Designing a minibinder against a zinc ribbon domain-containing protein

The site on this zinc ribbon domain-containing protein posed a problem of mixed chemistry. It consisted largely of beta strands, with hydrophobic side chains lying among charged ones and exposed backbone groups. A binder had to cover the greasy surface while compensating the polar groups for the water they lost.

Target sequence: MTEGTRFKVYCSQCREKVELPAPEFRLALGASRERTFYSFTCPACGASVRKIAGEKIVAALTAAGVHTMRLLPVDG

Starting binder, 75 residues: SRDDMRIVDLYWRLRRKAERGEATRRDIRRVFRRIRRIARRAGIRIDLRAGNPNQVPSGLSPELAREWRRQMRRL

Folding the sequences together gives this model.
Amino acid sequence: MTEGTRFKVYCSQCREKVELPAPEFRLALGASRERTFYSFTCPACGASVRKIAGEKIVAALTAAGVHTMRLLPVDG
Amino acid sequence: SRDDMRIVDLYWRLRRKAERGEATRRDIRRVFRRIRRIARRAGIRIDLRAGNPNQVPSGLSPELAREWRRQMRRL
């Protein structure tokens, strides 16, 4: 596990680039791209920021051990 | 979707509270119940074991960790 892994992300609320360690992120894995997202709390403004997560970002966050939740349709 | 985000937000907020040692048994029971209610209404099945084998927050007493595991089974 790479405990020192950090990610540069953009907070659309305060328009700041921030660098956060892996434990600050949440990853939601949905049944489609549109339902797969990551989120973080902006350290500058405190906003909960959510962004659609592409496959590359999903792989990077997963490898870093980010808290992950899988959200699947019940009737599927 | 909005329900997906709400579930993630509720869980994350509770988890951070637990990691700070501030979550009570009532917090855990109430938040997990709300998550289950939202998920059931939205037709969502939740799997918290994906991606992180240590799903129980580190700030919980043994008794609260048992409650957390109990709530996870009820999802």

All structures and binding effects described here were computed, and none was measured in an experiment. Each variant was made by editing the template, meaning the best binder up to that point, and its edits were carried forward only where stated.

1. D4L and E19L placed two leucines in the binder's first helix. Asp4 had formed a salt bridge with target Arg35 and rested against target Leu71, while Glu19 had only grazed target His67. The pair was predicted to diminish binding greatly. No reliable pose emerged, but loss of the salt bridge seemed the likelier cause.

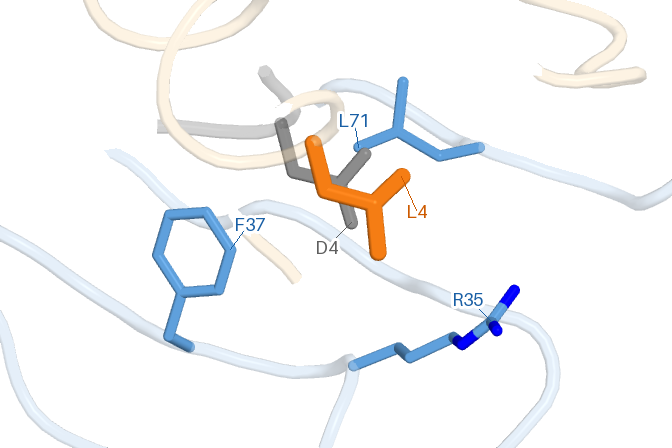
D4L beside target Arg35, Phe37 and Leu71, with the old side chain gray, the new one orange and target residues blue. Here and below, any dashes link polar atoms that lie close in one sampled model; the discussion ignores those that don't recur across predictions.

2. V8A and I46T changed two hydrophobic residues. Val8, in the first helix, had lain against target Arg26 and Phe37, and Ile46, in the binder's strand, against target Met69 and Leu71. Predicted binding diminished sharply, and the binder could not be placed with confidence. Smaller, less greasy side chains probably left the interface underfilled, although the two effects could not be separated.

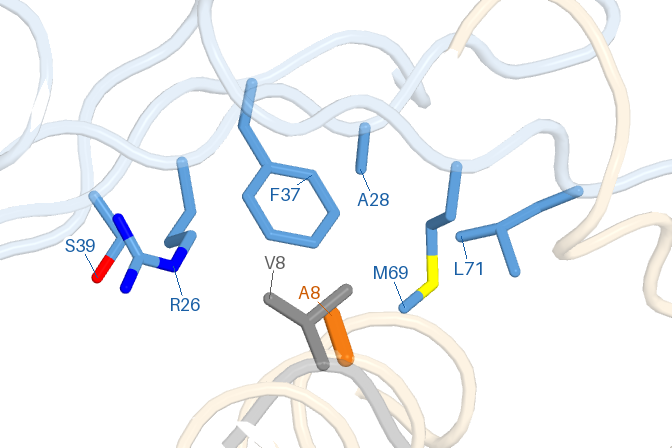
V8A among target Arg26, Ala28, Phe37 and Met69.

3. R15Y and L48K replaced binder Arg15, which had hydrogen-bonded to target His67, and binder Leu48, a loop residue touching target Met69. Predicted binding was essentially unchanged. Tyr15 still leaned on the histidine without the hydrogen bond, and Lys48 found no steady partner, suggesting that neither original interaction was essential.

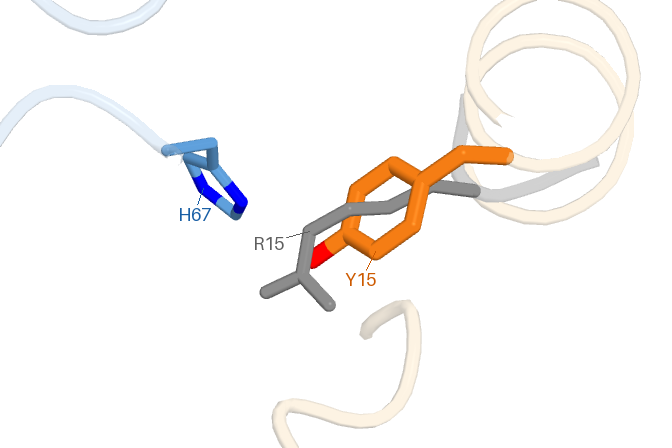
R15Y next to target His67.

4. R45D reversed a charge in the binder's strand, where Arg45 had paired backbone to backbone with target Leu72 and packed against it. The edit was predicted to diminish binding, and it left no trustworthy pose. Aspartate is short and a poor strand former, so it may have weakened both the pairing and the packing.

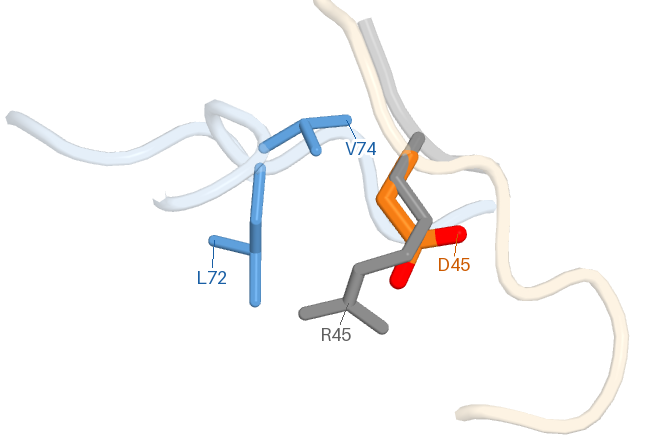
R45D near target Leu72 and Val74.

5. D4F put an aromatic ring in place of the binder aspartate that had met target Arg35 and Leu71. Modelled binding diminished. Phe4 touched target Gly30, Arg35, Phe37 and Leu71, but the salt bridge was gone and the binder's strand lost some packing. The wider hydrophobic contact apparently did not repay those losses.

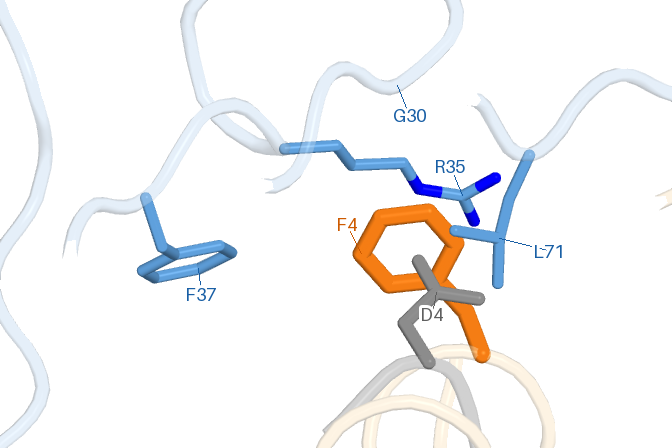
D4F with target Gly30, Arg35, Phe37 and Leu71.

6. P53F altered a binder loop whose proline had made no lasting contact with the target. This was predicted to boost binding, and the variant became the template. Phe53 lay across target His67, Thr68 and Met69, probably burying surface that proline could not reach. Binder Ser1 also gained a hydrogen bond to target Arg50, and binder Met5 and Asp9 reached target Ser48, while binder Arg15 lost its hydrogen bond to target His67.

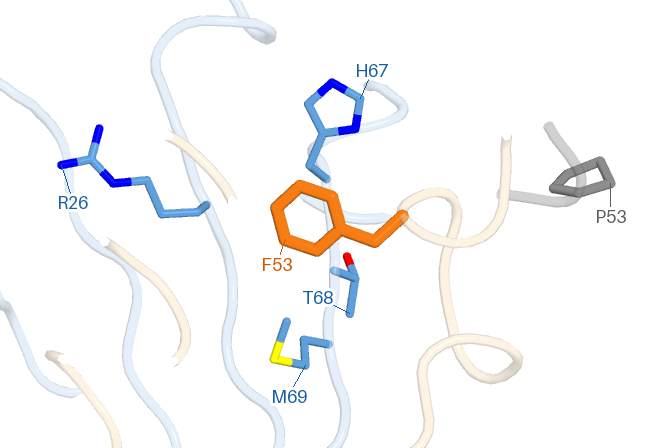
P53F near target His67, Thr68 and Met69, with the old binder laid onto the new pose.

7. D4N neutralized binder Asp4, which in this template had bridged to target Arg35 and touched target Phe37 and Leu71. The prediction was for diminished binding. Asn4 kept both hydrophobic neighbors but lost the salt bridge, and the binder's contacts with target Ser48 lapsed. Because asparagine closely matches aspartate in shape, the charge was most likely what mattered.

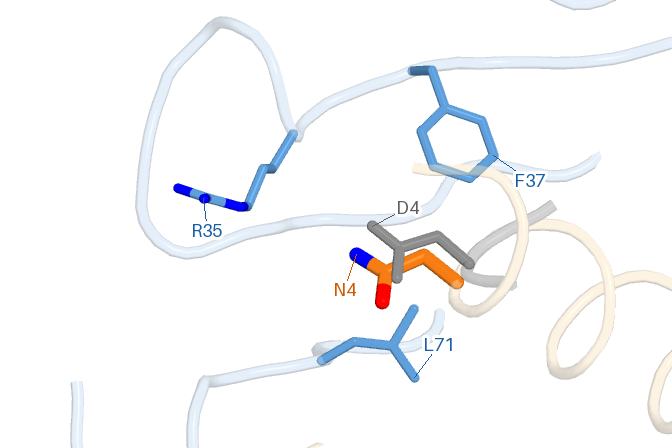
D4N beside target Arg35, Phe37 and Leu71.

8. D9N came with V31F. Binder Asp9 had formed a salt bridge with target Arg26 and a hydrogen bond with target Ser48, whereas Val31, in the binder's second helix, had no steady target partner. Binding was predicted to stay about level. Asn9 hydrogen-bonded to the same arginine and Phe31 remained uninvolved, so a neutral polar group appeared adequate at position 9.

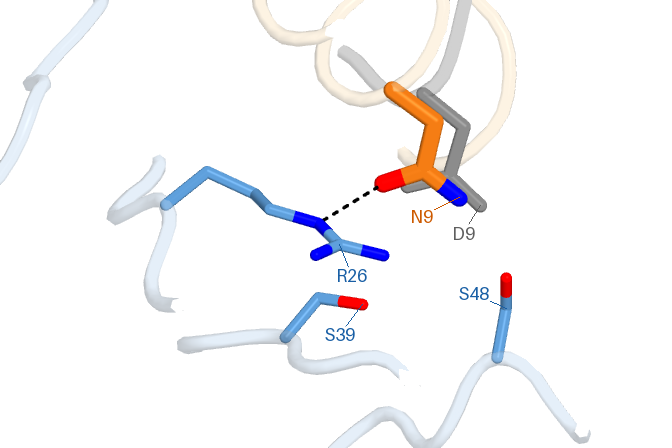
D9N with target Arg26, Ser39 and Ser48.

9. W12K removed a tryptophan from the binder's first helix. Trp12 had hydrogen-bonded to the backbone of target Pro23 and lain against target Glu24 and Arg26. The edit was predicted to diminish binding severely, with no dependable pose. Lysine could not supply the broad face of the indole, and its charge may have been repelled by the arginine.

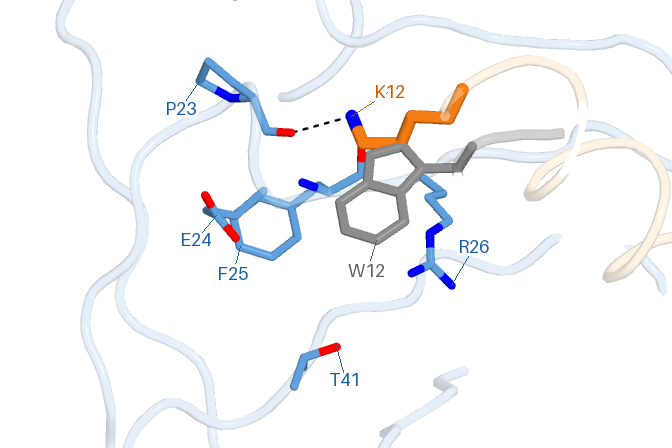
W12K among target Pro23, Glu24, Phe25 and Arg26.

10. R16F, one helical turn further along, replaced the binder arginine that had formed a salt bridge with target Glu24. Computed binding diminished by a large margin. Phe16 made no steady contact, and the start of the helix lost interactions with target Ser48, Arg50 and Leu71. The ion pair may therefore have helped to seat the whole helix.

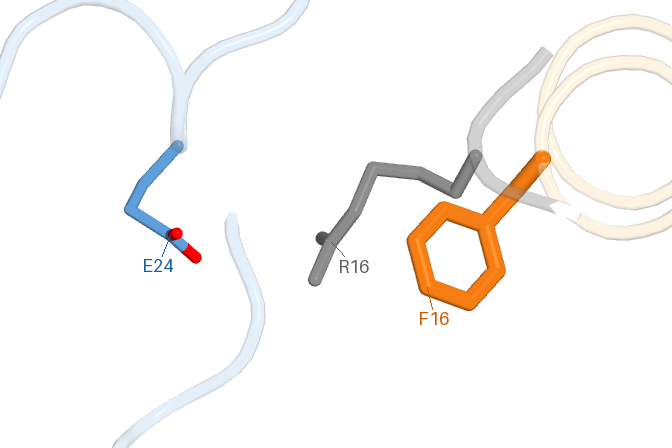
R16F opposite target Glu24.

11. M5E was combined with R16F. Binder Met5 had nestled against target Phe37, Ser48 and Arg50, and binder Arg16 had paired with target Glu24. Together the edits were predicted to diminish binding greatly. Glu5 retained only the contact with target Phe37, and Phe16 had none. Since R16F alone had been very costly, the share due to M5E remained unclear.

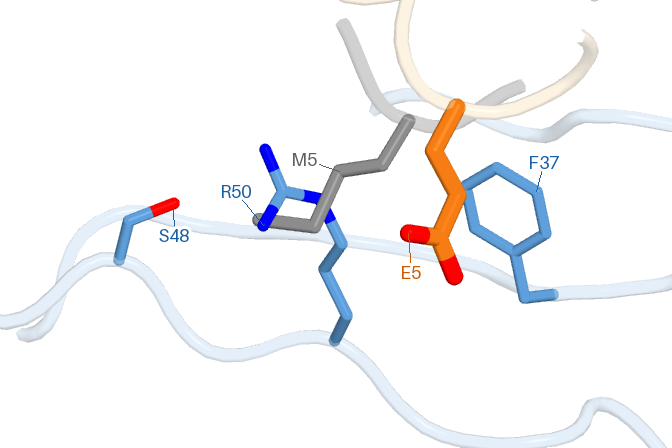
M5E near target Phe37, Ser48 and Arg50.

12. D4E lengthened the binder acid facing target Arg35, Phe37 and Leu71, while W68F changed a third-helix residue with no steady target contact. Little change in binding was predicted. Glu4 preserved the salt bridge and the packing, and binder Phe68 stayed out of contact. This fitted a need for negative charge at position 4, with some latitude in length.

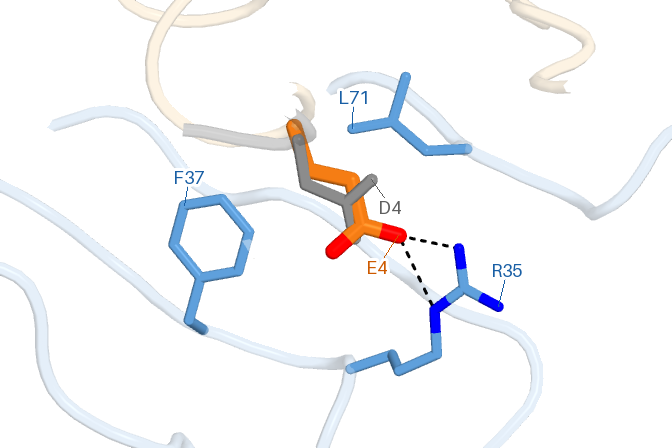
D4E beside target Arg35, Phe37 and Leu71.

13. Y11H exchanged rings in the binder's first helix, where Tyr11 had rested on target Met69. Predicted binding was boosted, and the edit joined P53F in the template. His11 kept the methionine contact and added packing and a hydrogen bond with target His67. That polar link plausibly explained the gain, though neighbors also shifted: binder Trp12 reached target His67 as binder Phe53 withdrew from it.

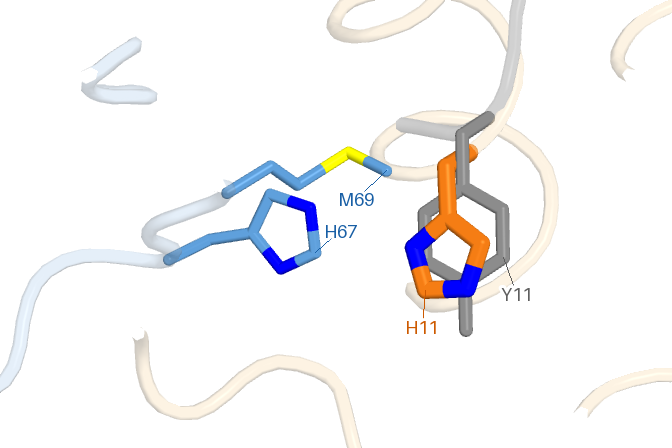
Y11H with target His67 and Met69.

14. S1Y and F53W enlarged two binder residues. Ser1 had only brushed target Arg35 and Arg50, while Phe53 had touched target Met69 and shared a backbone hydrogen bond with target Thr68. The variant was predicted to diminish binding. Tyr1 packed against both arginines, and Trp53 against target Thr68 and Met69, but the backbone bond disappeared. The bulkier indole may have displaced the loop, although neither edit was tested alone.

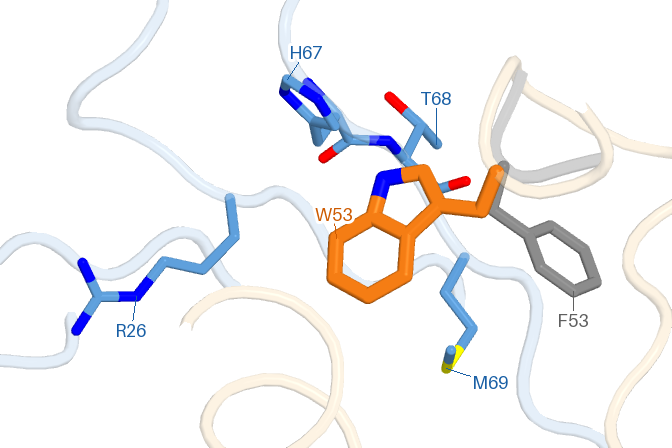
F53W near target His67, Thr68 and Met69.

15. D9N and H11T were made together. Binder Asp9 had bridged to target Arg26 and hydrogen-bonded to target Ser39 and Ser48, and binder His11 had engaged target His67 and Met69. The pair was predicted to boost binding, and both entered the template. Asn9 hydrogen-bonded to target Arg26, while Thr11 kept the hydrogen bond to target His67 and the methionine contact. That histidine also gained a backbone hydrogen bond with binder Trp12 and packing from binder Phe53. Perhaps the smaller threonine made room for them, but no variant isolated its contribution.

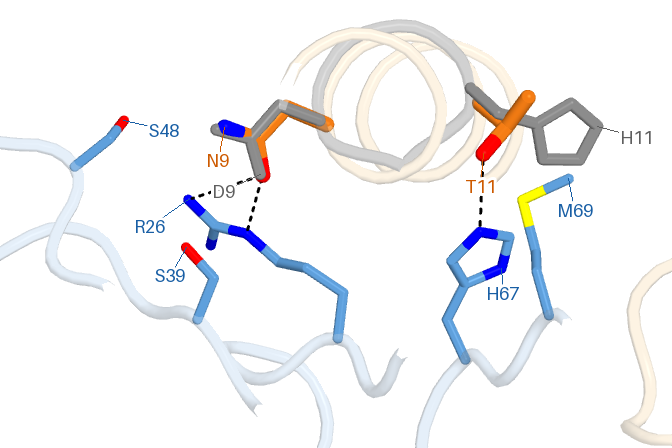
D9N and H11T with target Arg26, Ser39, Ser48, His67 and Met69.

16. R2Y and V8K both fell in the binder's first helix. Arg2 had scarcely reached target Arg50, whereas Val8 had sat among target Arg26, Ala28 and Met69. Binding was predicted to diminish steeply, and no convincing pose was found. A long, positive side chain forced into a snug site beside an arginine was the more plausible cause.

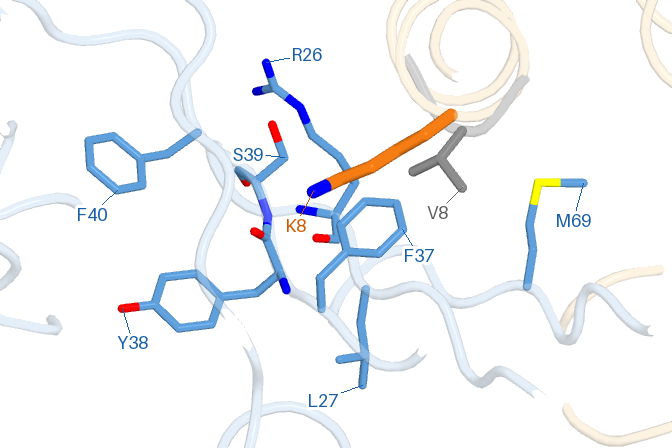
V8K near target Arg26, Phe37, Ser39 and Met69, with the variant laid onto the earlier design's pose.

17. S1D added an acid at the binder's amino terminus, where serine had made only glancing contact with target Arg35 and Arg50. Predicted binding held about steady. Target Arg50 gained a backbone hydrogen bond with binder Asp1 and a salt bridge with binder Asp4, but some packing against target Leu71 and Leu72 was lost. The changes may simply have cancelled.

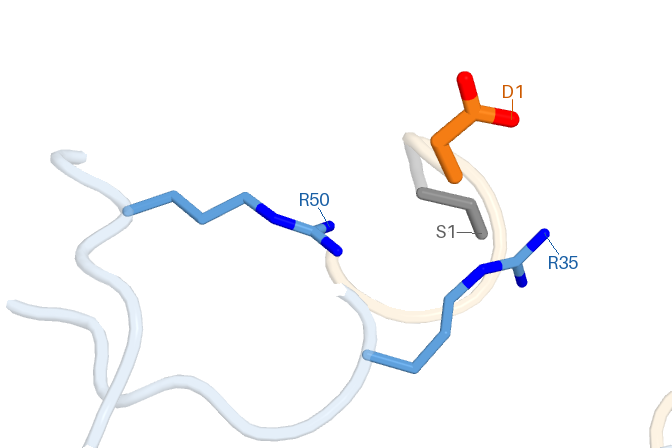
S1D beside target Arg35 and Arg50.

18. T11F was paired with D47E. Binder Thr11 had hydrogen-bonded to target His67 and touched target Met69. Asp47, just past the binder's strand, had held target Arg70 through backbone pairing and a salt bridge, and had touched target Leu72. The edits were predicted to diminish binding greatly. Phe11 kept only the methionine contact, while Glu47 stayed paired with the arginine's backbone but lost the salt bridge and the leucine. Binder Trp12 and Arg16 also lost hydrogen bonds. Either edit could have been responsible, since each gave up a polar interaction.

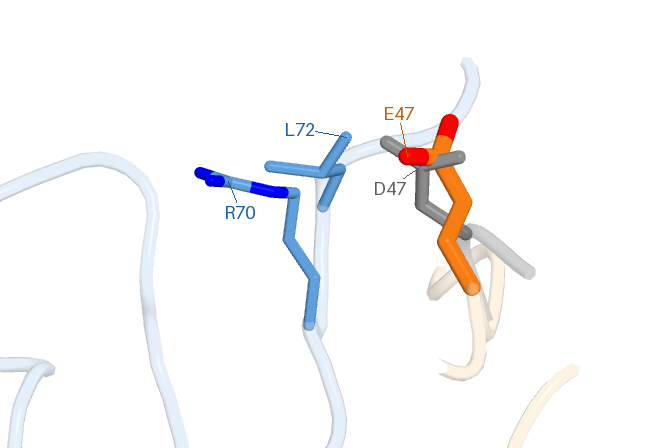
D47E with target Arg70 and Leu72.

The best design overall was variant 15, which differed from the start by D9N, Y11T and P53F. Together these edits were predicted to boost binding greatly, and the interface was modelled with confidence.

Final binder: SRDDMRIVNLTWRLRRKAERGEATRRDIRRVFRRIRRIARRAGIRIDLRAGNFNQVPSGLSPELAREWRRQMRRL

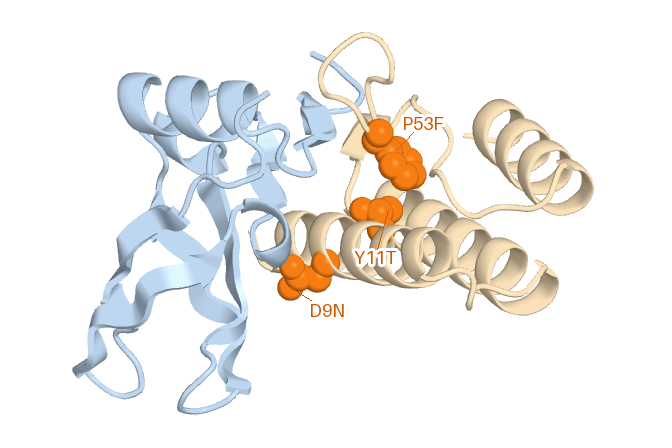
The whole final complex, with the target pale blue, the binder pale orange and the side chains that differ from the start as orange spheres.

The predictions favored a binder helix with a charged anchor toward each end: an acid at position 4 for target Arg35, and arginine at 16 for target Glu24. Between them, they favored tryptophan at 12 and apparently a compact hydrophobe such as valine at 8, with binder Met5 covering target Phe37. Position 9 accepted a neutral hydrogen-bonding partner for target Arg26, and position 11 did best with a modestly sized polar residue able to bond to target His67.

Beside the helix, binder residues 43, 45 and 47 paired with the backbone of target Val74, Leu72 and Arg70. The favored designs kept isoleucines at 44 and 46 over the patch formed by target Met69 and Leu71, retained aspartate at 47, and extended the interface with phenylalanine at 53. The predictions argued against neutralizing either anchor, placing lysine in the helix's packed face, or putting aspartate at 45. Added aromatic bulk helped where it created a contact from an idle loop position, but it did not make up for a lost salt bridge.